# Nanobody mutations at the surface of a Bacteroides DUF4248 protein

The target was a DUF4248 domain-containing protein from Bacteroides, possibly just one domain of it: MENHCIEEPFIIRSYRKSELAHLYNPDMPLVPAMRKMRYWIQRNPELYEAMYRSGEARGDHRYTRRQVRLIVETLGEP

The starting binder was a nanobody (VHH): QVQLVESGGGLVQAGGSLRLSCAASGRTSSTYLMAWFRQAPGKEREFVAAVVYTGYGHYADSVKGRFTISRDNAKNTVFLQMNSLKPEDTAVYYCAARPRNGLDFGASDFDYWGQGTQVTVSS

The two are predicted to dock like this:
């Protein structure tokens, strides 16, 4: 291989919840990965409160850029 | 390809304090999740604390409020400040690392391990 395999840099932006869950847990099926993501967030009350303080809907299909930044600050980048 | 070396263990009386250090070398990254585990005689290795590259710490319930994990990304070093030590904290303490973040803190979830440093808390 003439070039090293370079991992894509993680970008702070809005993501579909399924997309971000896959990035954190690429080796598991999507539904379990999303369930684990919700569990990690819920078990961190300060993160959970910060993510939803502005009235963001829990059922939305996406995390906003602000929510993604909060997730990354608490969990690290995927 | 990552080497972790712990230091700072020793004998301390109950109620005392101790500061552990873990120096990381080799193909490390400031984005690695770094953690401390401990293993007492006859018990399984258990999670103590983890720190993400931002400095955010996660703790086992048994050490919350007494232990503080921190990191110096420029020096690739992780610290565990242990206050209000109890005899139950007696164990070999291990530094651990992995490149993938997330909040699964089982021993099998970490790729790299140090050789451990003994902490003994006497009454």
């Amino acid at each position: 291989m003439e070039n090293h395999c370079i991992e894509e840099p993680f970008i702070i932006r809005s993501y579909r919840k399924s997309e971000l869950a896959h990035l954190y847990n690429p080796d598991m099926p999507l539904v379990p990965a999303m369930r684990k993501m919700r569990y990690w967030i819920q078990r961190n009350p300060e993160l959970y409160e910060a993510m939803y303080r502005s009235g963001e809907a829990r059922g939305d299909h996406r995390y906003t850029r602000r929510q993604v930044r909060l997730i990354v600050e608490t969990l690290g980048e995927p | 390809q990552v080497q972790l070396v712990e230091s700072g263990g020793g004998l301390v009386q109950a109620g005392g304090s101790l500061r552990l250090s873990c120096a990381a070398s080799g193909r490390t990254s400031s984005t690695y999740l770094m953690a401390w585990f401990r293993q007492a005689p006859g018990k399984e290795r258990e999670f103590v604390a983890a720190v993400v590259y931002t400095g955010y710490g996660h703790y086992a319930d048994s050490v919350k409020g007494r232990f503080t994990i921190s990191r110096d990304n420029a020096k690739n070093t992780v610290f565990l400040q242990m206050n209000s030590l109890k005899p139950e904290d007696t164990a070999v303490y291990y530094c651990a690392a992995r490149p993938r973040n997330g909040l699964d803190f089982g021993a099998s979830d970490f790729d790299y391990w140090g050789q451990g440093t003994q902490v003994t808390v006497s009454s």

Residues are numbered sequentially along each chain, without an antibody numbering scheme. The binder's CDR2 lay along the target's helical Glu73, Thr74 and Leu75 and the loop residues Gly76 and Glu77. CDR3 shared part of that stretch and reached target Pro26, Lys36 and Trp40, with binder Asp104 forming a salt bridge to Lys36 and a hydrogen bond to Trp40.

All structures were predicted, and every effect reported here rests on a model's score for the interface rather than on measurement.

## CDR3 beside target Gly76 and Glu77

Round 1 changed binder Asn101 to Gln. The asparagine had rested against target Leu75 and Gly76 and hydrogen-bonded to the Glu77 backbone. Computed binding went down. Glutamine touched Gly76 and Glu77 without that bond, and binder Arg100 lost contact with target Pro26. In this setting, the longer side chain may have placed its amide less well.

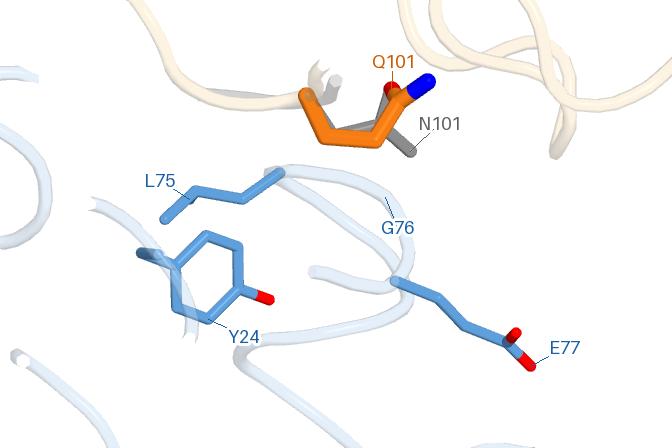
Asn101 to Gln near target Leu75, Gly76 and Glu77, with the old side chain gray, the new one orange and target residues blue. Only one of the repeated predictions is pictured each time, with dashes for its possible hydrogen bonds; some don't hold up in repeat predictions, and the text doesn't count them.

Round 2 replaced the same binder residue, Asn101, with Leu. Predicted affinity fell sharply, and the model could not place the nanobody reliably. Leucine is close to asparagine in size but has no polar group, which probably suited the target's exposed backbone poorly.

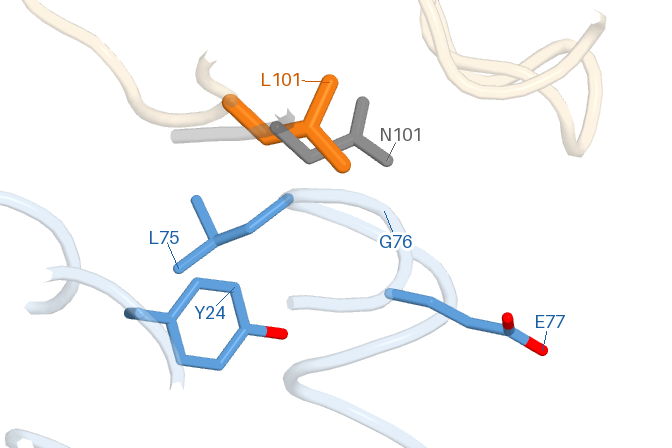
Asn101 to Leu, with target Tyr24, Leu75, Gly76 and Glu77.

## CDR2 and CDR3 around target Leu75

In round 3, binder Val52, which sat against target Leu75 and Gly76, became Leu. The variant ranked far lower and had no dependable binding geometry. The extra carbon and different branching may have crowded a close fit.

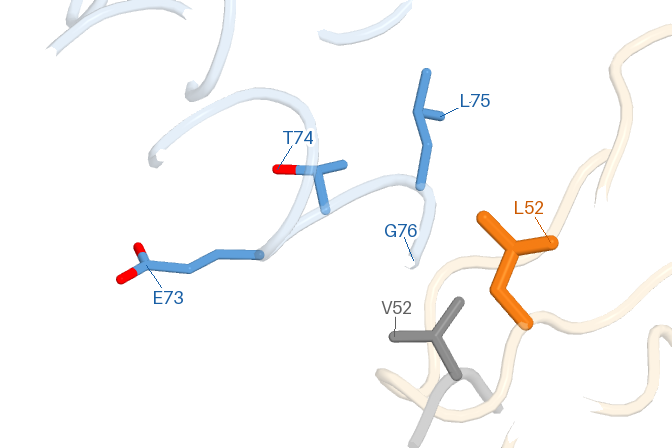
Val52 to Leu beside target Glu73 through Gly76.

Round 4 mutated binder Val52 to Asn, putting an amide at that nonpolar contact. It was inferior by the score. Asparagine hydrogen-bonded to the backbone of target Glu73 and Thr74, but valine's packing was gone, as was that of binder Thr54 against Glu73. The new bonds apparently did not repay those losses.

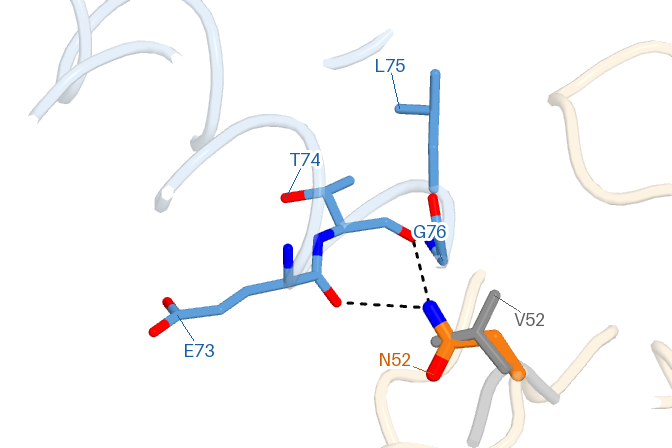
Val52 to Asn, with target Glu73, Thr74, Leu75 and Gly76.

Round 5 combined binder Tyr56 to Ile, Arg100 to Leu and Leu103 to Tyr. The original residues had touched target Thr74, Pro26, and Trp40 with Leu75, respectively. Computed binding went down steeply, leaving the pose uncertain. No single mutation could be blamed.

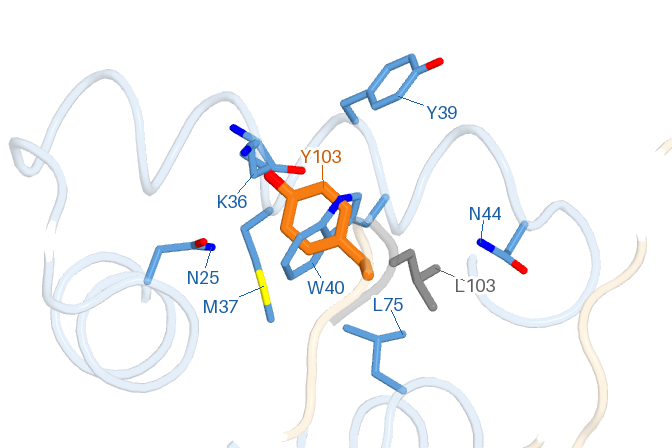
Leu103 to Tyr, laid onto the earlier design's pose, near target Lys36, Trp40, Asn44 and Leu75.

Round 6 took binder Val52 to Thr, keeping its shape against target Leu75 and Gly76 while exchanging a methyl for a hydroxyl. Predicted affinity fell a long way, and no trustworthy complex emerged. Together with the leucine and asparagine results, this suggested that the position needed to be both compact and nonpolar.

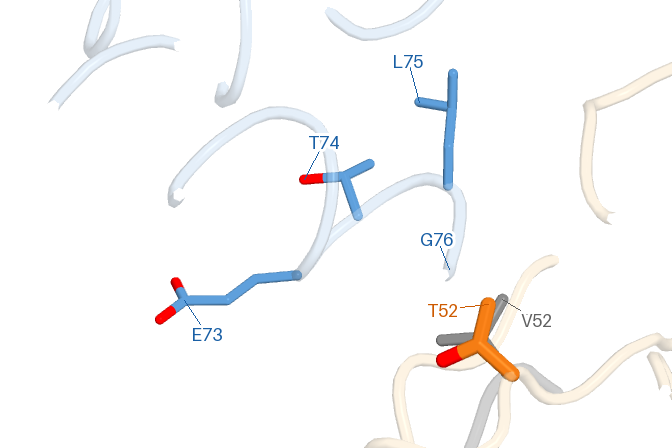
Val52 to Thr next to target Glu73 through Gly76.

## CDR2 along target Glu73 to Glu77

Round 7 changed binder Tyr53 to Asp. The tyrosine had leaned on target Gly76 and Glu77 and hydrogen-bonded to the latter. This design ranked higher and became the running best. Aspartate kept the Gly76 contact and bonded to the Glu77 backbone. A short side chain reaching the main chain seemed to outweigh having two negative charges close together.

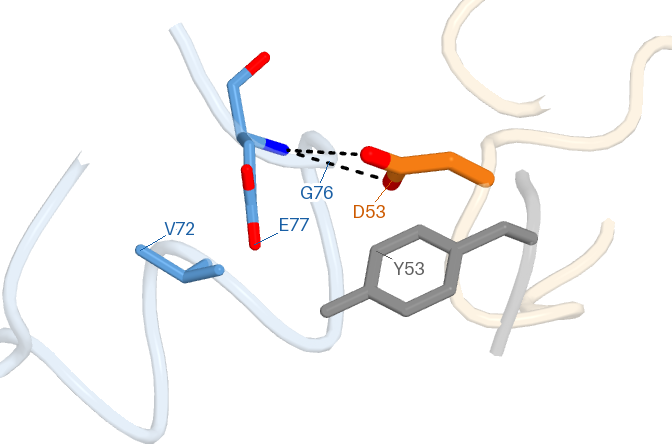
Tyr53 to Asp, with target Val72, Gly76 and Glu77.

Round 8, built on the Asp53 design, made binder mutations Val52 to Ser, Tyr56 to Phe and His58 to Phe. Val52 had contacted target Leu75 and Gly76, Tyr56 had covered Glu73 and Thr74, and His58 had touched Thr74 and bonded to its backbone. The result was far inferior by the score, with no reliable placement. Losing valine or the histidine's hydrogen bond could have explained it, but the effects were not separated.

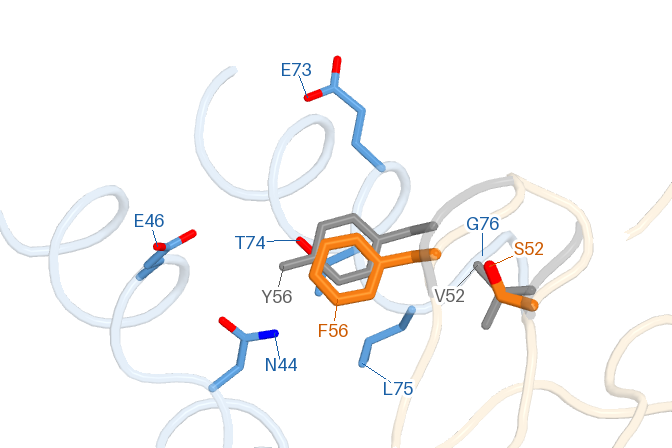
Val52 to Ser and Tyr56 to Phe near target Glu73 through Gly76.

In round 9, binder Asp53 became Ser, removing the charge from a residue that touched target Gly76 and bonded to the Glu77 backbone. Computed binding was essentially unchanged, and Asp53 stayed. Serine kept the bond but lost the Gly76 contact, while binder Gly102 gained a main-chain hydrogen bond to target Leu75. The charge therefore appeared dispensable.

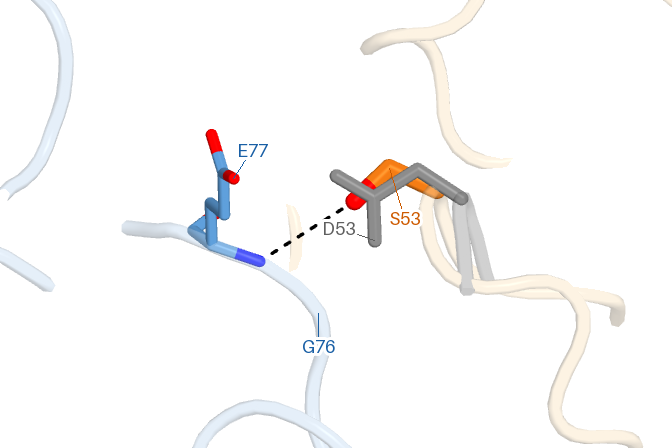
Asp53 to Ser beside target Gly76 and Glu77.

## Both loops, from target Tyr24 to Glu77

Round 10 brought together binder Asp53 to Asn, Tyr56 to Trp and Asn101 to His. In the running best, Asp53 met target Gly76 and Glu77, Tyr56 met Glu73 and Thr74, and Asn101 only grazed Tyr24. Predicted affinity rose, and all three mutations were carried forward.

Asn53 held the Glu77 backbone bond without a like charge and lay against Gly76 and Glu77. Trp56 covered the same residues as tyrosine had. His101 contacted Tyr24, Gly76 and Glu77 and also bonded to the Glu77 backbone. Less repulsion, a broader ring and fuller CDR3 contact were all plausible contributors, though none was isolated.

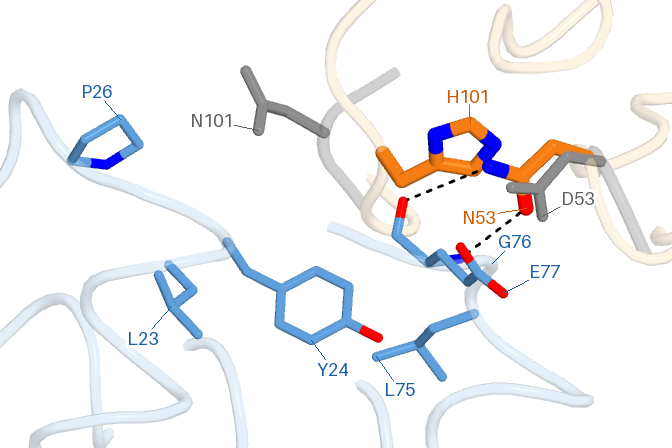
Asn101 to His and Asp53 to Asn, with target Tyr24, Leu75, Gly76 and Glu77.

Round 11 changed binder Asn53 to Ala, Arg100 to Asp and Gly102 to Arg. Asn53 had bonded to the target's Glu77 backbone, Arg100 had brushed Tyr24, and Gly102 had lightly met Tyr24, Trp40 and Leu75. The variant ranked much lower, and its docking was unresolved. A lost hydrogen bond, a reversed charge or bulk in place of glycine could each have been responsible.

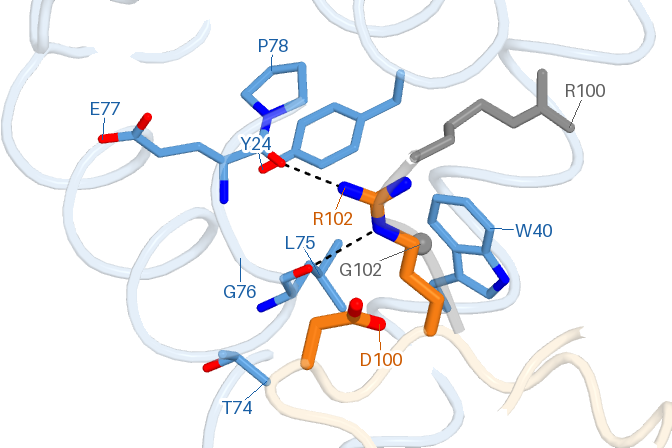
Gly102 to Arg and Arg100 to Asp near target Tyr24, Trp40, Leu75 and Glu77.

## CDR3 at target Trp40

Round 12 mutated binder Leu103, which lay against target Trp40 and Leu75, to Asp. Predicted affinity held about level, so leucine was retained. Aspartate still touched Trp40 and formed a salt bridge with target Arg43 and a hydrogen bond to Asn44. Binder His101 and Gly102 gained contacts with Leu75, while His101 left Tyr24 and Asn53 left Gly76. New polar interactions seemed roughly to balance the lost packing.

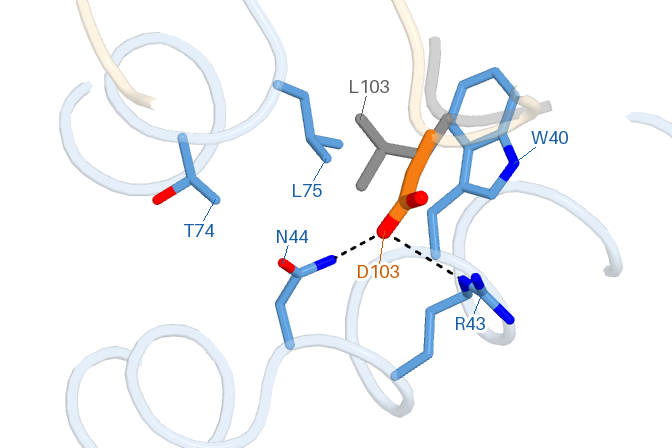
Leu103 to Asp, with target Trp40, Arg43, Asn44 and Leu75.

## The backbone around target Gly76

In round 13, binder Asn53, which touched target Gly76 and Glu77 and bonded to the Glu77 backbone, became Phe. Computed binding went down heavily, and the model settled on no credible arrangement. Tyrosine, aspartate, serine and asparagine had each hydrogen-bonded to Glu77, so phenylalanine's inability to do so was a likelier cause than size alone.

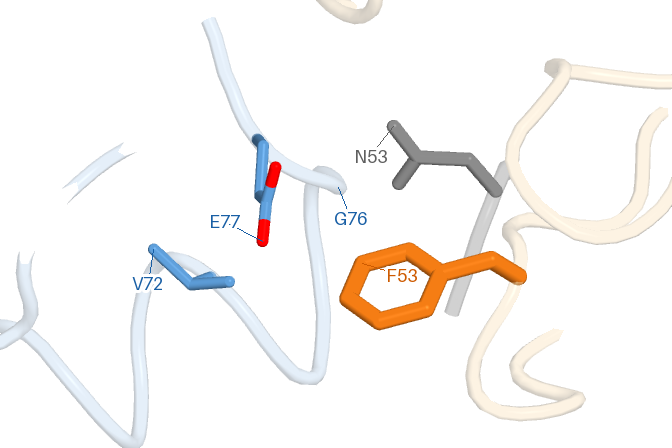
Asn53 to Phe near target Val72, Gly76 and Glu77.

Round 14 changed binder His101 to Gln. Histidine had contacted target Tyr24, Gly76 and Glu77 and bonded to the Glu77 backbone. The variant was superior by the score and became the running best. Glutamine kept Tyr24 and Gly76 but gave up Glu77, while binder Thr54 gained contact with Gly76 and Gly102 formed a main-chain bond to Leu75. Glutamine had ranked lower in round 1, so its value probably depended on the CDR2 residues acquired since.

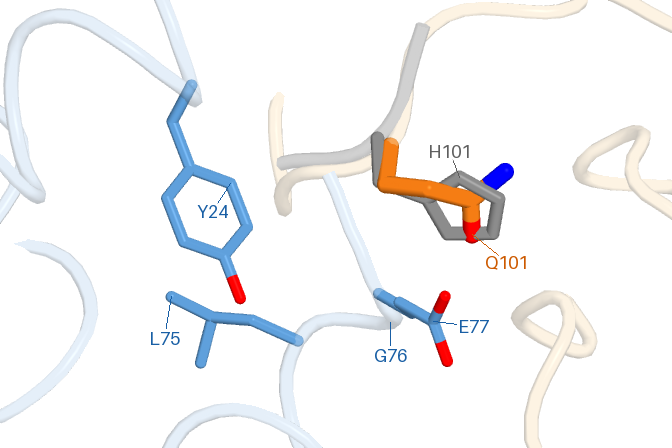
His101 to Gln, with target Tyr24, Leu75, Gly76 and Glu77.

Round 15 replaced binder Thr54 with Val. Threonine had nestled against target Val72, Glu73 and Gly76 and hydrogen-bonded to the Glu73 backbone. Predicted affinity fell markedly, with no convincing pose. Since valine has nearly the same shape, the missing hydroxyl was the likely cause.

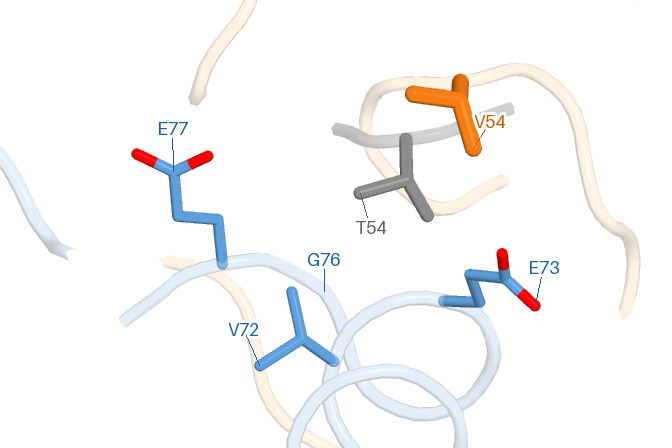
Thr54 to Val, laid onto the earlier design's pose, beside target Val72, Glu73, Gly76 and Glu77.

Round 16 mutated binder Gly102, whose backbone bonded to that of target Leu75, to Val. The design ranked far lower. The nanobody shifted, and valine merely skimmed target Tyr24 and Asn25. Binder His58 lost its packing on Thr74, and Asp104 lost both its packing and its hydrogen bond with Trp40. A branched side chain probably kept CDR3 from approaching as closely.

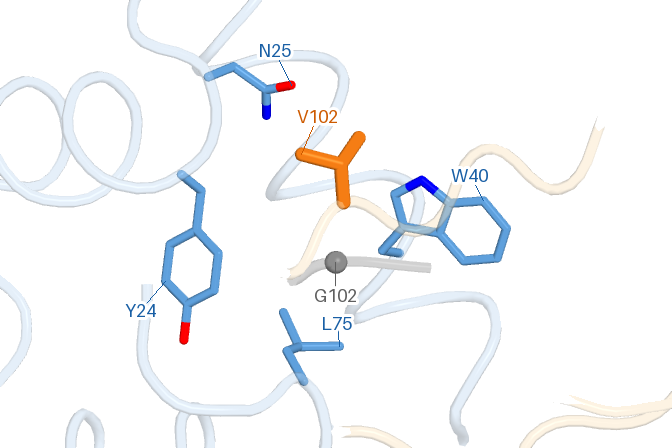
Gly102 to Val, with target Tyr24, Asn25, Trp40 and Leu75.

## The whole interface

The best design overall came from round 14 and carried Tyr53 to Asn, Tyr56 to Trp and Asn101 to Gln. It ranked far higher than the start, with a confidently predicted interface.

Its sequence was: QVQLVESGGGLVQAGGSLRLSCAASGRTSSTYLMAWFRQAPGKEREFVAAVVNTGWGHYADSVKGRFTISRDNAKNTVFLQMNSLKPEDTAVYYCAARPRQGLDFGASDFDYWGQGTQVTVSS

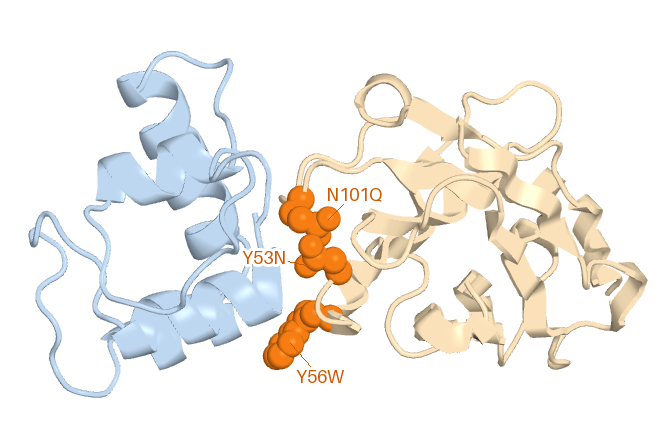
The final complex, with the target pale blue, the binder pale orange and side chains that differ from the start as orange spheres.

The predictions favored a binder that hydrogen-bonded along the target's backbone from Glu73 to Glu77. In CDR2, that meant compact, nonpolar Val52 against Leu75 and Gly76, a short polar residue at 53 for Glu77, and the Thr54 hydroxyl for Glu73. An aromatic residue at 56 and His58 covered Thr74, though neither was tested alone.

In CDR3, they favored a polar residue at 101, with the best choice depending on its surroundings, and glycine at 102 against the Leu75 backbone. Position 103 accepted leucine for Trp40 and Leu75, or aspartate reaching Arg43 and Asn44. Asp104, never mutated, engaged Lys36 and Trp40.

The changes to avoid, by these predictions, were larger or polar residues at binder position 52, purely hydrophobic replacements at 53, 54 or 101, and a branched side chain at 102.